User: What surface does this nanobody cover on its target, a Pseudomonas integrating conjugative element protein of the PFL_4709 family?

Target: MNIHPLLRLCSPAVLFACLSPCLAETWVITDSAHPVDVSADTRLIHLDRLDQLEVALFENLPPDPAQALAAFGEIMSAEVSANISRAHQDIVDAWSLGISRIPAVVVDRQYVVYGDPNLERALDRIGRFRSAAR

Starting nanobody: QVQLVESGGGLVQPGGSLRLSCAASGFISSIRVTGWYRQAPGKQRELVARFYSSGSTKYADSVKGRFTISGDNAKNTVYLQMNSLKPEDTAVYYCNAYSLDFGPGPKLSVYWGQGTQVTVSS

In silico complex, binder last:
């Protein structure tokens, strides 16, 4: 339950909550075989992305160990390094939530719908569950 | 400190089969790619097959359809099934592995075995 700085537009007028939406944090956890169309506001996690990046990294490494380490260093630009680190963090984050199936739609790191490739329907189901549980 | 150890090489007649095994002497927790290379006398070491942690594989054109790489992630073991062997397959076969240590700036570690001789001759 965290208030994010980007949502400062939500903060000053609780009495005017209808004018200051605090956006739910939405993650979609899936892979290339289970496509889900998402909005720009959704964190899309492809669990196979790290594997795809690694194929590209290893395809052209020379067999000699010193040459392989040198070639790896040349490939490892700031952008490539960030992409790999992000892809690995995505797997860690999914594991930390106990995600057991895909596709998974997760709201506020707390509510999950499995097996629904339609994001809007999954969000509606979570919203109904949250309202009923109050 | 961790070393790879190959086994299963030997002398075989053309058309025969061999199964190579490669095991780590200890645990490597972040292996991303394993593979087999070979080096014939007077030639450069060449890739034979790769096995990615995803289960994806890659083969040299000269062995496609004859060789199969597989892995057992639980035992850090990789295998090469070699069928329909030809004299051209005669070489020392080397197992290798690449691991990544994830963190700020991913770090590569490279592991090689000592090699096992495969000889295809009548």
């Amino acid at each position: 339950m965290n208030i994010h700085p980007l949502l400062r537009l939500c903060s000053p007028a609780v009495l005017f909550a209808c004018l200051s939406p605090c956006l739910a944090e939405t993650w979609v956890i899936t892979d290339s075989a289970h496509p889900v169309d998402v909005s720009a506001d959704t964190r899309l996690i492809h669990l196979d992305r790290l594997d795809q990046l690694e194929v590209a990294l290893f395809e052209n490494l020379p067999p000699d160990p010193a040459q392989a380490l040198a070639a790896f260093g040349e490939i490892m630009s700031a952008e490539v390094s960030a992409n790999i680190s992000r892809a690995h963090q995505d797997i860690v984050d999914a594991w930390s939530l106990g995600i057991s199936r895909i596709p998974a739609v997760v709201v506020d790191r707390q509510y999950v719908v499995y097996g629904d490739p339609n994001l809007e329907r999954a969000l509606d189901r979570i919203g109904r569950f949250r309202s009923a549980a109050r | 400190q961790v070393q790879l150890v190959e086994s299963g090489g030997g002398l075989v007649q053309p058309g025969g089969s061999l199964r190579l095994s490669c095991a780590a002497s200890g645990f490597i927790s972040s292996i991303r790619v394993t593979g087999w290379y070979r080096q014939a006398p007077g030639k450069q070491r060449e890739l034979v097959a790769r096995f990615y942690s995803s289960g994806s594989t890659k083969y040299a054109d000269s062995v496609k359809g004859r060789f199969t790489i597989s892995g057992d992630n639980a035992k850090n073991t990789v295998y090469l099934q070699m069928n329909s062997l030809k004299p051209e397959d005669t070489a020392v076969y080397y197992c290798n592995a690449y691991s990544l240590d994830f963190g700020p700036g991913p770090k590569l570690s490279v592991y090689w075995g000592q090699g096992t001789q495969v000889t295809v001759s009548s």

Advisor: It covers a largely helical face, with a hydrophobic patch around target Phe58, Leu69, Phe72 and Ile84, an acidic edge at Asp51, Glu54 and Glu59, and a proline-rich turn. Numbering runs sequentially along each chain. Every structure, gain, loss and neutral effect here is a computational estimate, not a measurement.

User: Does binder Leu108 to Phe compromise recognition of the target?

Advisor: Yes, predicted recognition is severely compromised. Leu108, in CDR3, rests against target Phe58, Leu69 and Phe72. With Phe, no reliable binding arrangement emerges, perhaps because the ring is too bulky.

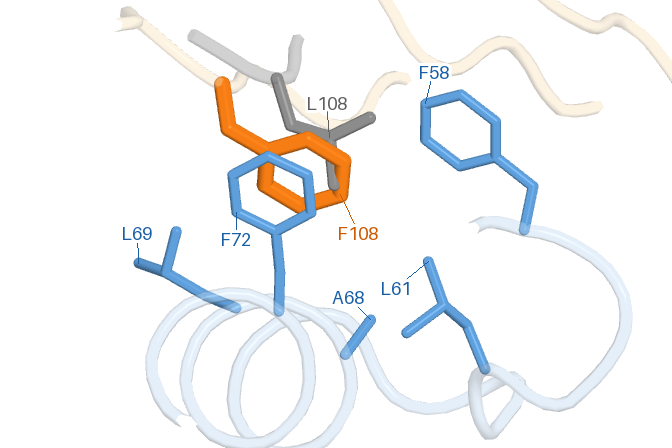
Binder Leu108 (old side chain, gray) to Phe (new, orange), with target Phe58, Leu69 and Phe72 (blue). The close-ups each come from a single predicted structure, whose polar contacts are dashed; a bond that most other predictions lack is treated as absent in the text.

User: Would Tyr52 to Phe with Gly105 to Pro disrupt binding?

Advisor: No, the pair enhances predicted binding and becomes the incumbent, the design that further mutations build on. In CDR2, Phe52 keeps target Val55 and adds Phe58, plausibly suiting these nonpolar neighbors. Binder position 105 only grazes target Ser81 either way. Neither mutation can be credited alone.

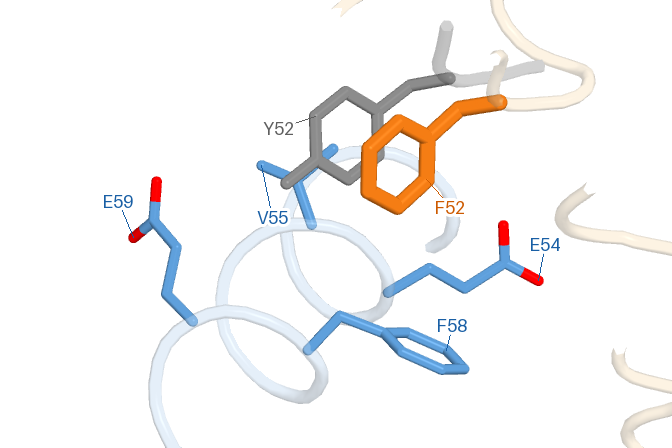
Binder Tyr52 to Phe, beside target Val55 and Phe58.

User: Do Arg32 to Phe, Arg50 to Asn and Pro104 to Phe impair binding?

Advisor: Yes, modelled binding is greatly impaired. In CDR1, Phe32 cannot keep arginine's salt bridges to target Asp51 and Glu54, a likely contributor. Binder Asn50 still meets target Phe58, while position 104 loses its faint touch on target Ser85.

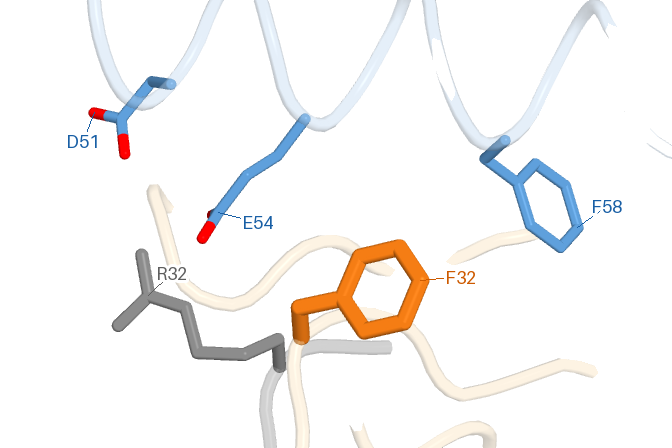
Binder Arg32 to Phe, beside target Asp51 and Glu54.

User: Real talk, is Leu108 to Ser bad news for binding?

Advisor: Yes, predicted binding suffers badly. Serine keeps target Phe72 but loses Leu69, and the nanobody shifts. Since Phe also fares poorly, this spot seems to need a medium-sized hydrophobic side chain.

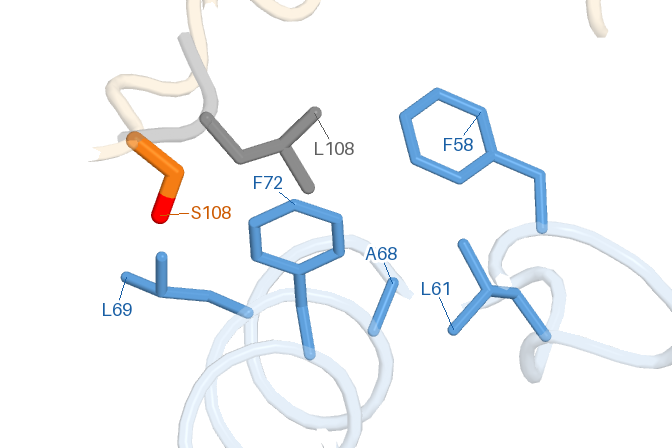
Binder Leu108 to Ser, beside target Leu69 and Phe72.

User: For Ser53 to Asp, which way does binding move?

Advisor: Neither way appreciably, as computed, so the incumbent stays. Ser53, in CDR2, only skims target Asp51 and Glu54, and Asp makes no lasting contact, suggesting there is little to lose.

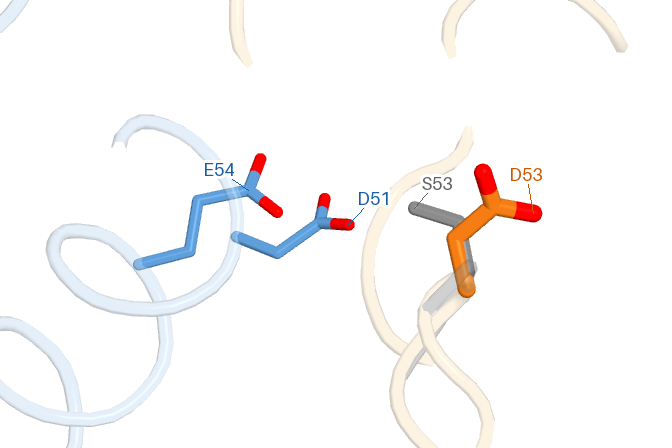
Binder Ser53 to Asp, near target Asp51 and Glu54.

User: Do Phe52 to His, Pro105 to Leu and Leu108 to Ser compromise recognition?

Advisor: Yes, predicted recognition falls sharply. Binder His52 trades target Val55 for a hydrogen bond to target Glu54, and Leu105 finds no stable partner. Binder Ser108 again loses target Leu69 as the nanobody shifts, and that mutation, harmful alone, may suffice.

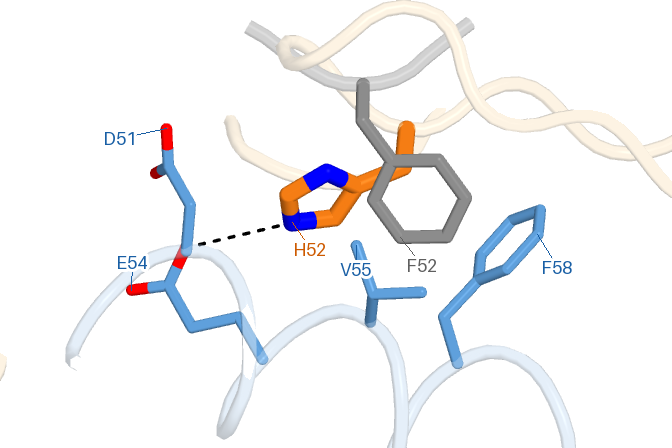
Binder Phe52 to His, beside target Glu54, Val55 and Phe58.

User: Would Leu100 to Arg disrupt binding?

Advisor: Yes, modelled binding is heavily disrupted. Leu100, in CDR3, leans on target Phe72, whereas Arg merely brushes target Glu54, Phe72 and Ile84. A charge probably suits this mostly greasy spot poorly.

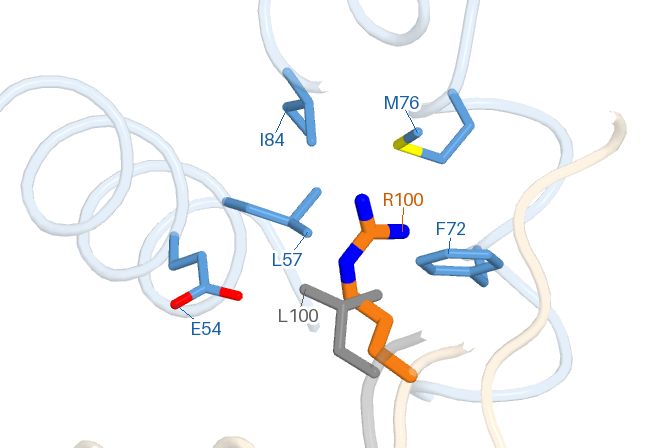
Binder Leu100 to Arg, among target Glu54, Phe72 and Ile84.

User: Does Ser109 to Val impair binding?

Advisor: Yes, predicted binding is strongly impaired. This CDR3 residue loses only a glancing contact with target Leu69, which hardly explains it. The effect may be indirect, since binder Arg32 also loses its salt bridge to target Asp51.

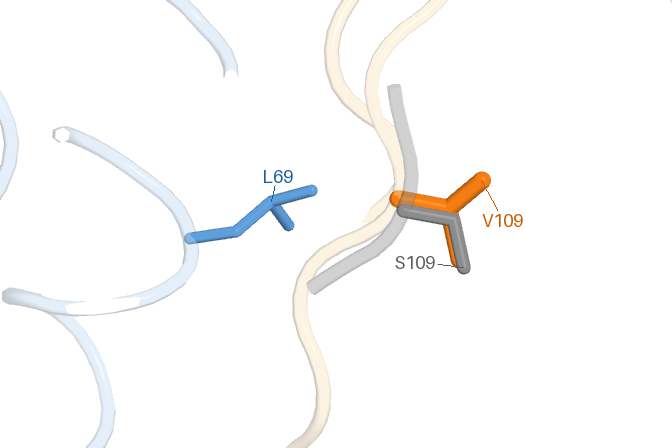
Binder Ser109 to Val, near target Leu69.

User: Are Arg32 to Ala, Ser53 to Thr and Ser56 to Asn bad news?

Advisor: Yes, computed binding suffers greatly. Binder Ala32 touches target Phe58 but gives up both salt bridges. The two CDR2 positions stay peripheral, so the lost charge is the likeliest cause.

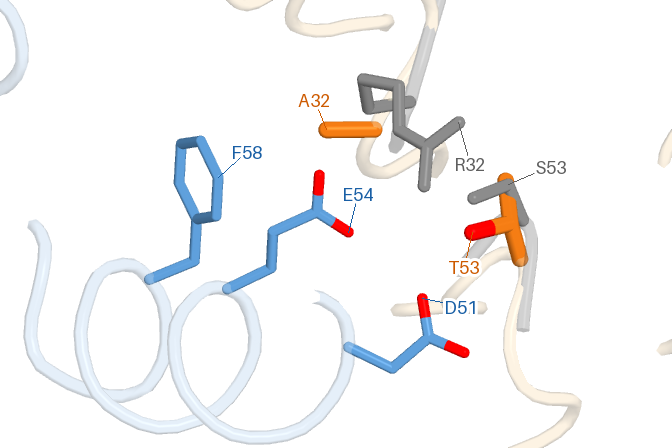
Binder Arg32 to Ala and Ser53 to Thr, near target Asp51, Glu54 and Phe58.

User: For Arg50 to Leu, what is the direction of any change?

Advisor: Steeply downward for predicted binding. Arg50, in CDR2, lies against target Phe58, while Leu holds no consistent contact. Arginine's reach may matter here, which hydrophobicity alone cannot replace.

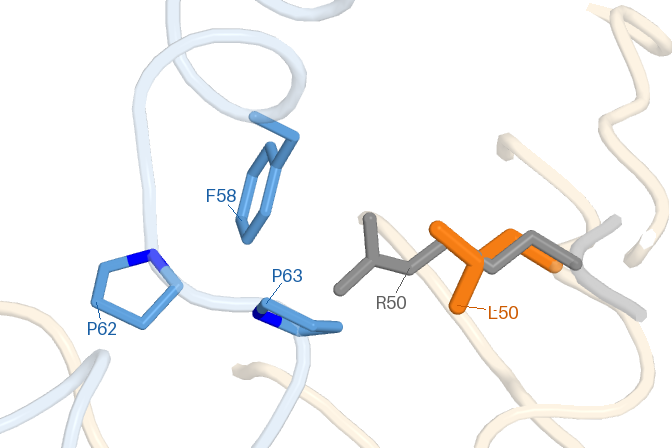
Binder Arg50 to Leu, near target Phe58, Pro62 and Pro63.

User: Do Arg32 to Leu and Ser56 to Ile compromise recognition?

Advisor: Yes, modelled recognition is far poorer. Binder Leu32 gains target Phe58 and binder Ile56 settles onto target Val55, but both salt bridges from position 32 vanish. Extra nonpolar contact apparently cannot compensate.

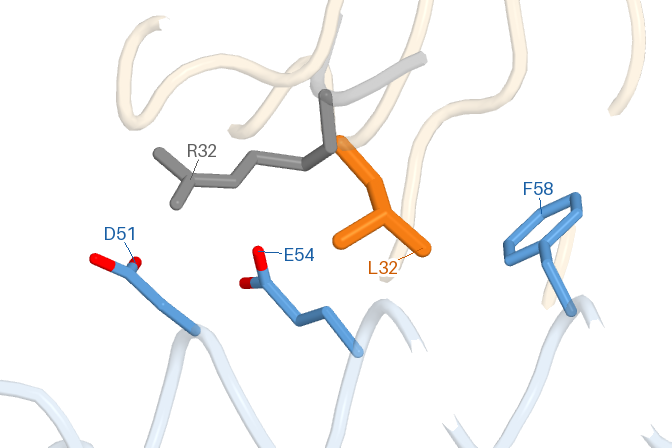
Binder Arg32 to Leu, beside target Asp51, Glu54 and Phe58.

User: Would Ser56 to Arg, Phe102 to Leu and Val110 to Trp disrupt binding?

Advisor: Yes, severe disruption is predicted. In the incumbent, Ser56 grazes target Val55, Phe102 nestles against target Leu50, Ile84 and His88, and Val110 covers target Pro65 and Leu69. The variant cannot be placed reliably, so contacts cannot identify a culprit.

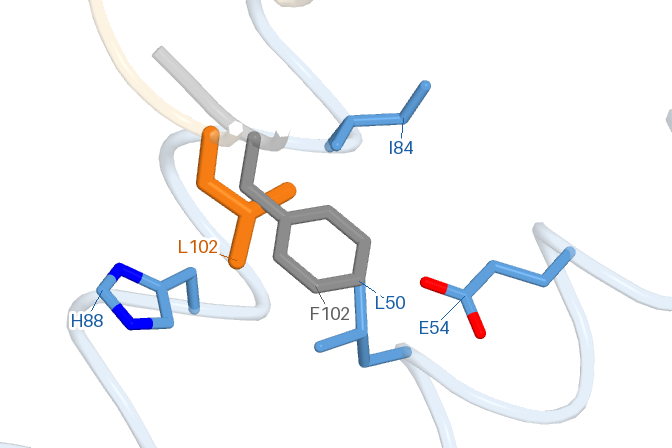
Binder Phe102 to Leu, among target Leu50, Ile84 and His88.

User: Do Arg50 to His, Phe52 to Trp and Tyr98 to Gly impair binding?

Advisor: Yes, computed binding is drastically impaired, with no dependable arrangement. All three original side chains touch target Phe58, so changing them together may dismantle the packing around that ring.

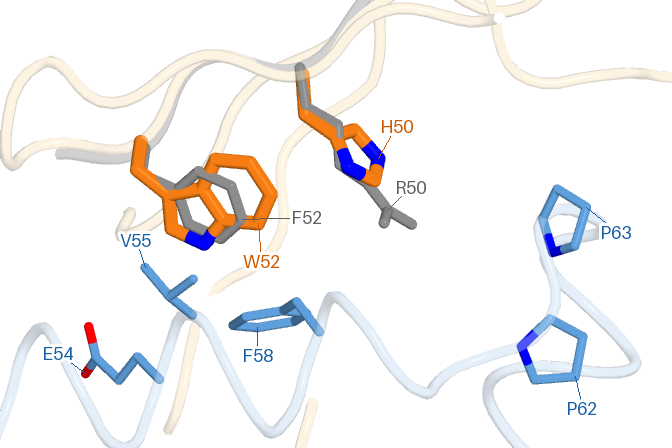
Binder Phe52 to Trp and Arg50 to His, near target Val55, Phe58 and Pro63.

User: Is Phe102 to Tyr bad news for binding?

Advisor: No, good news: predicted binding rises, making this the incumbent. The CDR3 ring keeps target Leu50, Ile84 and His88, and gains a hydrogen bond to target Glu54, while its backbone bonds to target Ser85. The hydroxyl seems to reach the acidic edge without sacrificing packing.

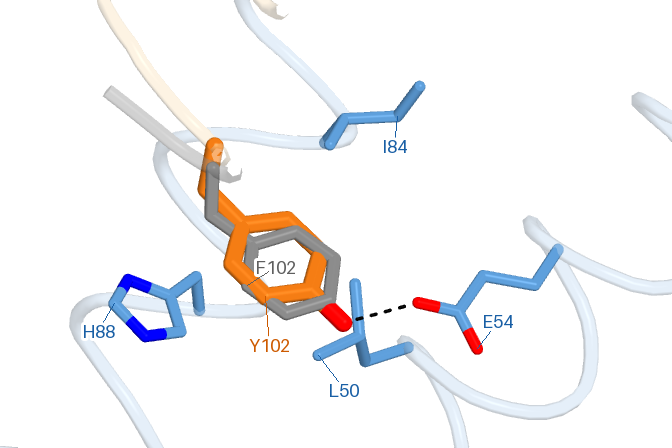
Binder Phe102 to Tyr, among target Leu50, Glu54, Ile84 and His88.

User: For Val33 to Leu, which way does binding go?

Advisor: Downward: modelled binding deteriorates. Either CDR1 side chain meets target Phe58, but with Leu, binder Arg32 and Ser54 lose target Asp51, and binder Phe52 loses target Val55. The extra bulk may displace its neighbors.

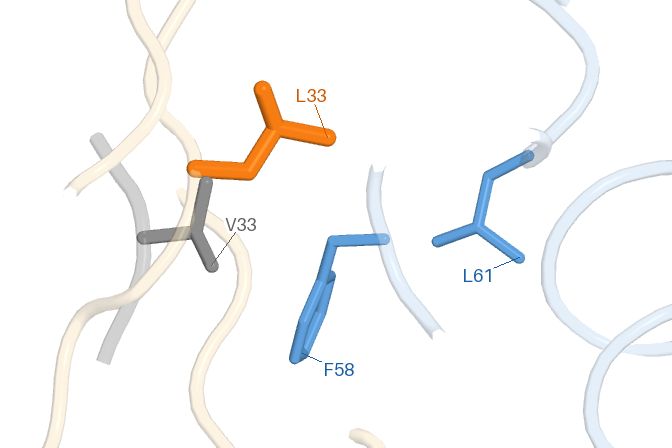
Binder Val33 to Leu, near target Phe58 and Leu61.

User: Do Phe52 to Tyr and Pro106 to Tyr compromise recognition?

Advisor: Yes, predicted recognition drops steeply. In CDR3, Tyr106 keeps target Phe72, Met76 and Ser81, adding Ile84 and a hydrogen bond to Ser85. However, binder Tyr52 loses target Phe58, and binder Tyr37 and Tyr98 leave target Pro65. These losses may outweigh the local gains.

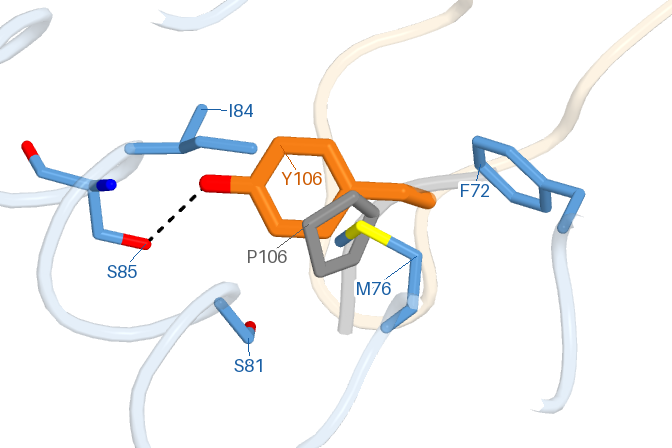
Binder Pro106 to Tyr, beside target Met76, Ile84 and Ser85.

User: Would Lys58 to Arg, Asn96 to Asp and Pro106 to Ile disrupt binding?

Advisor: No, this trial enhances predicted binding and supplies the new incumbent. Binder Arg58 preserves the salt bridge to target Glu59, and binder Asp96 sits more firmly against target Pro65. Binder Ile106 adds target Ile84 to proline's contacts, plausibly filling the hydrophobic patch better, though no mutation is isolated.

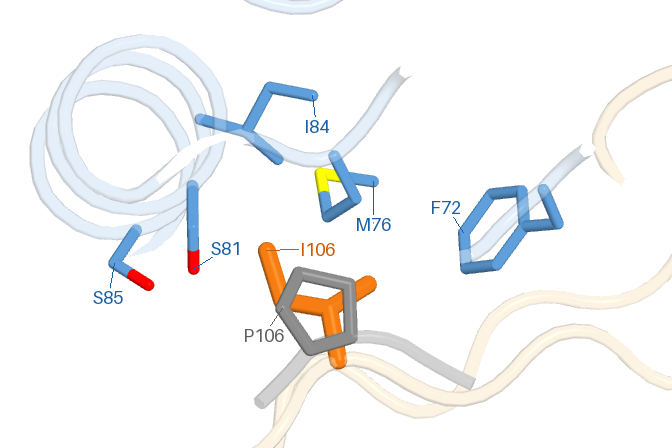
Binder Pro106 to Ile, beside target Phe72, Met76 and Ile84.

User: Do Val33 to Leu and Ser54 to His impair binding?

Advisor: No, computed binding is about unchanged, and the incumbent stays. Binder positions 33 and 54 still touch target Phe58 and Asp51, respectively. The contacts do not settle why Leu33 is tolerated in this combination.

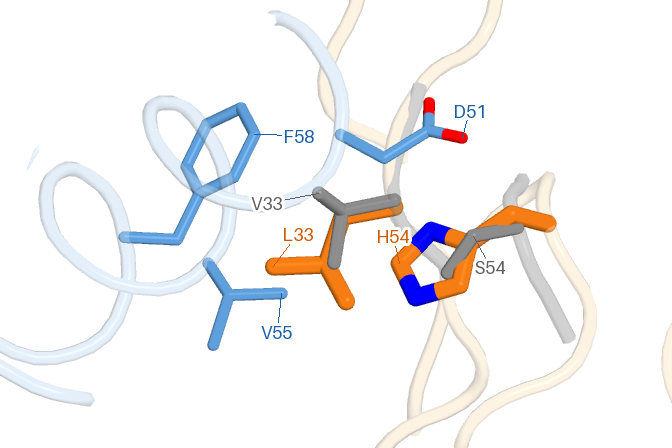
Binder Ser54 to His and Val33 to Leu, near target Asp51 and Phe58.

User: Which design is best overall?

Advisor: The one carrying Tyr52 to Phe, Lys58 to Arg, Asn96 to Asp, Phe102 to Tyr, Gly105 to Pro and Pro106 to Ile. It is predicted to bind far better than the start, with a confidently modelled interface.

Final nanobody: QVQLVESGGGLVQPGGSLRLSCAASGFISSIRVTGWYRQAPGKQRELVARFFSSGSTRYADSVKGRFTISGDNAKNTVYLQMNSLKPEDTAVYYCDAYSLDYGPPIKLSVYWGQGTQVTVSS

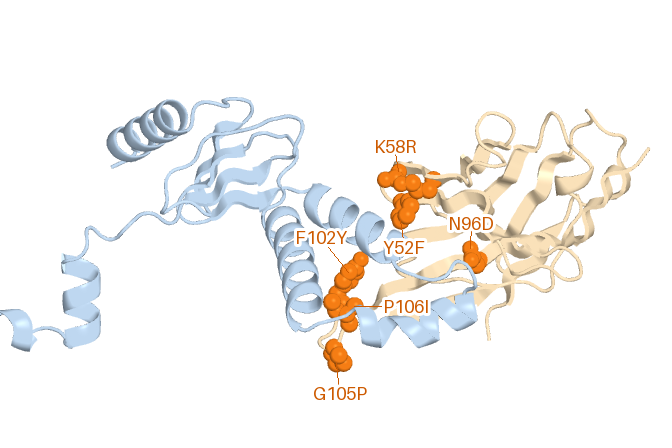
The final complex, with the target pale blue, the binder pale orange and side chains differing from the start as orange spheres.

User: What does this target want from a binder?

Advisor: The predictions favor fitted hydrophobic packing bordered by positive charge. At the acidic edge, they favor binder Arg32 against target Asp51 and Glu54, with a basic residue at binder 58 facing target Glu59. Around target Phe58, the favored binder has a compact Val33, a long Arg50 and aromatic Phe52 and Tyr98. Its aliphatic Leu100, Ile106 and Leu108 cover target Phe72, while its Tyr102 combines ring packing with a hydrogen bond.

They disfavor removing the charge at binder 32, shortening Arg50 to Leu, putting Arg at 100, swapping Leu108 for a ring or a small polar residue, and replacing Ser109 with Val, however peripheral that serine looks.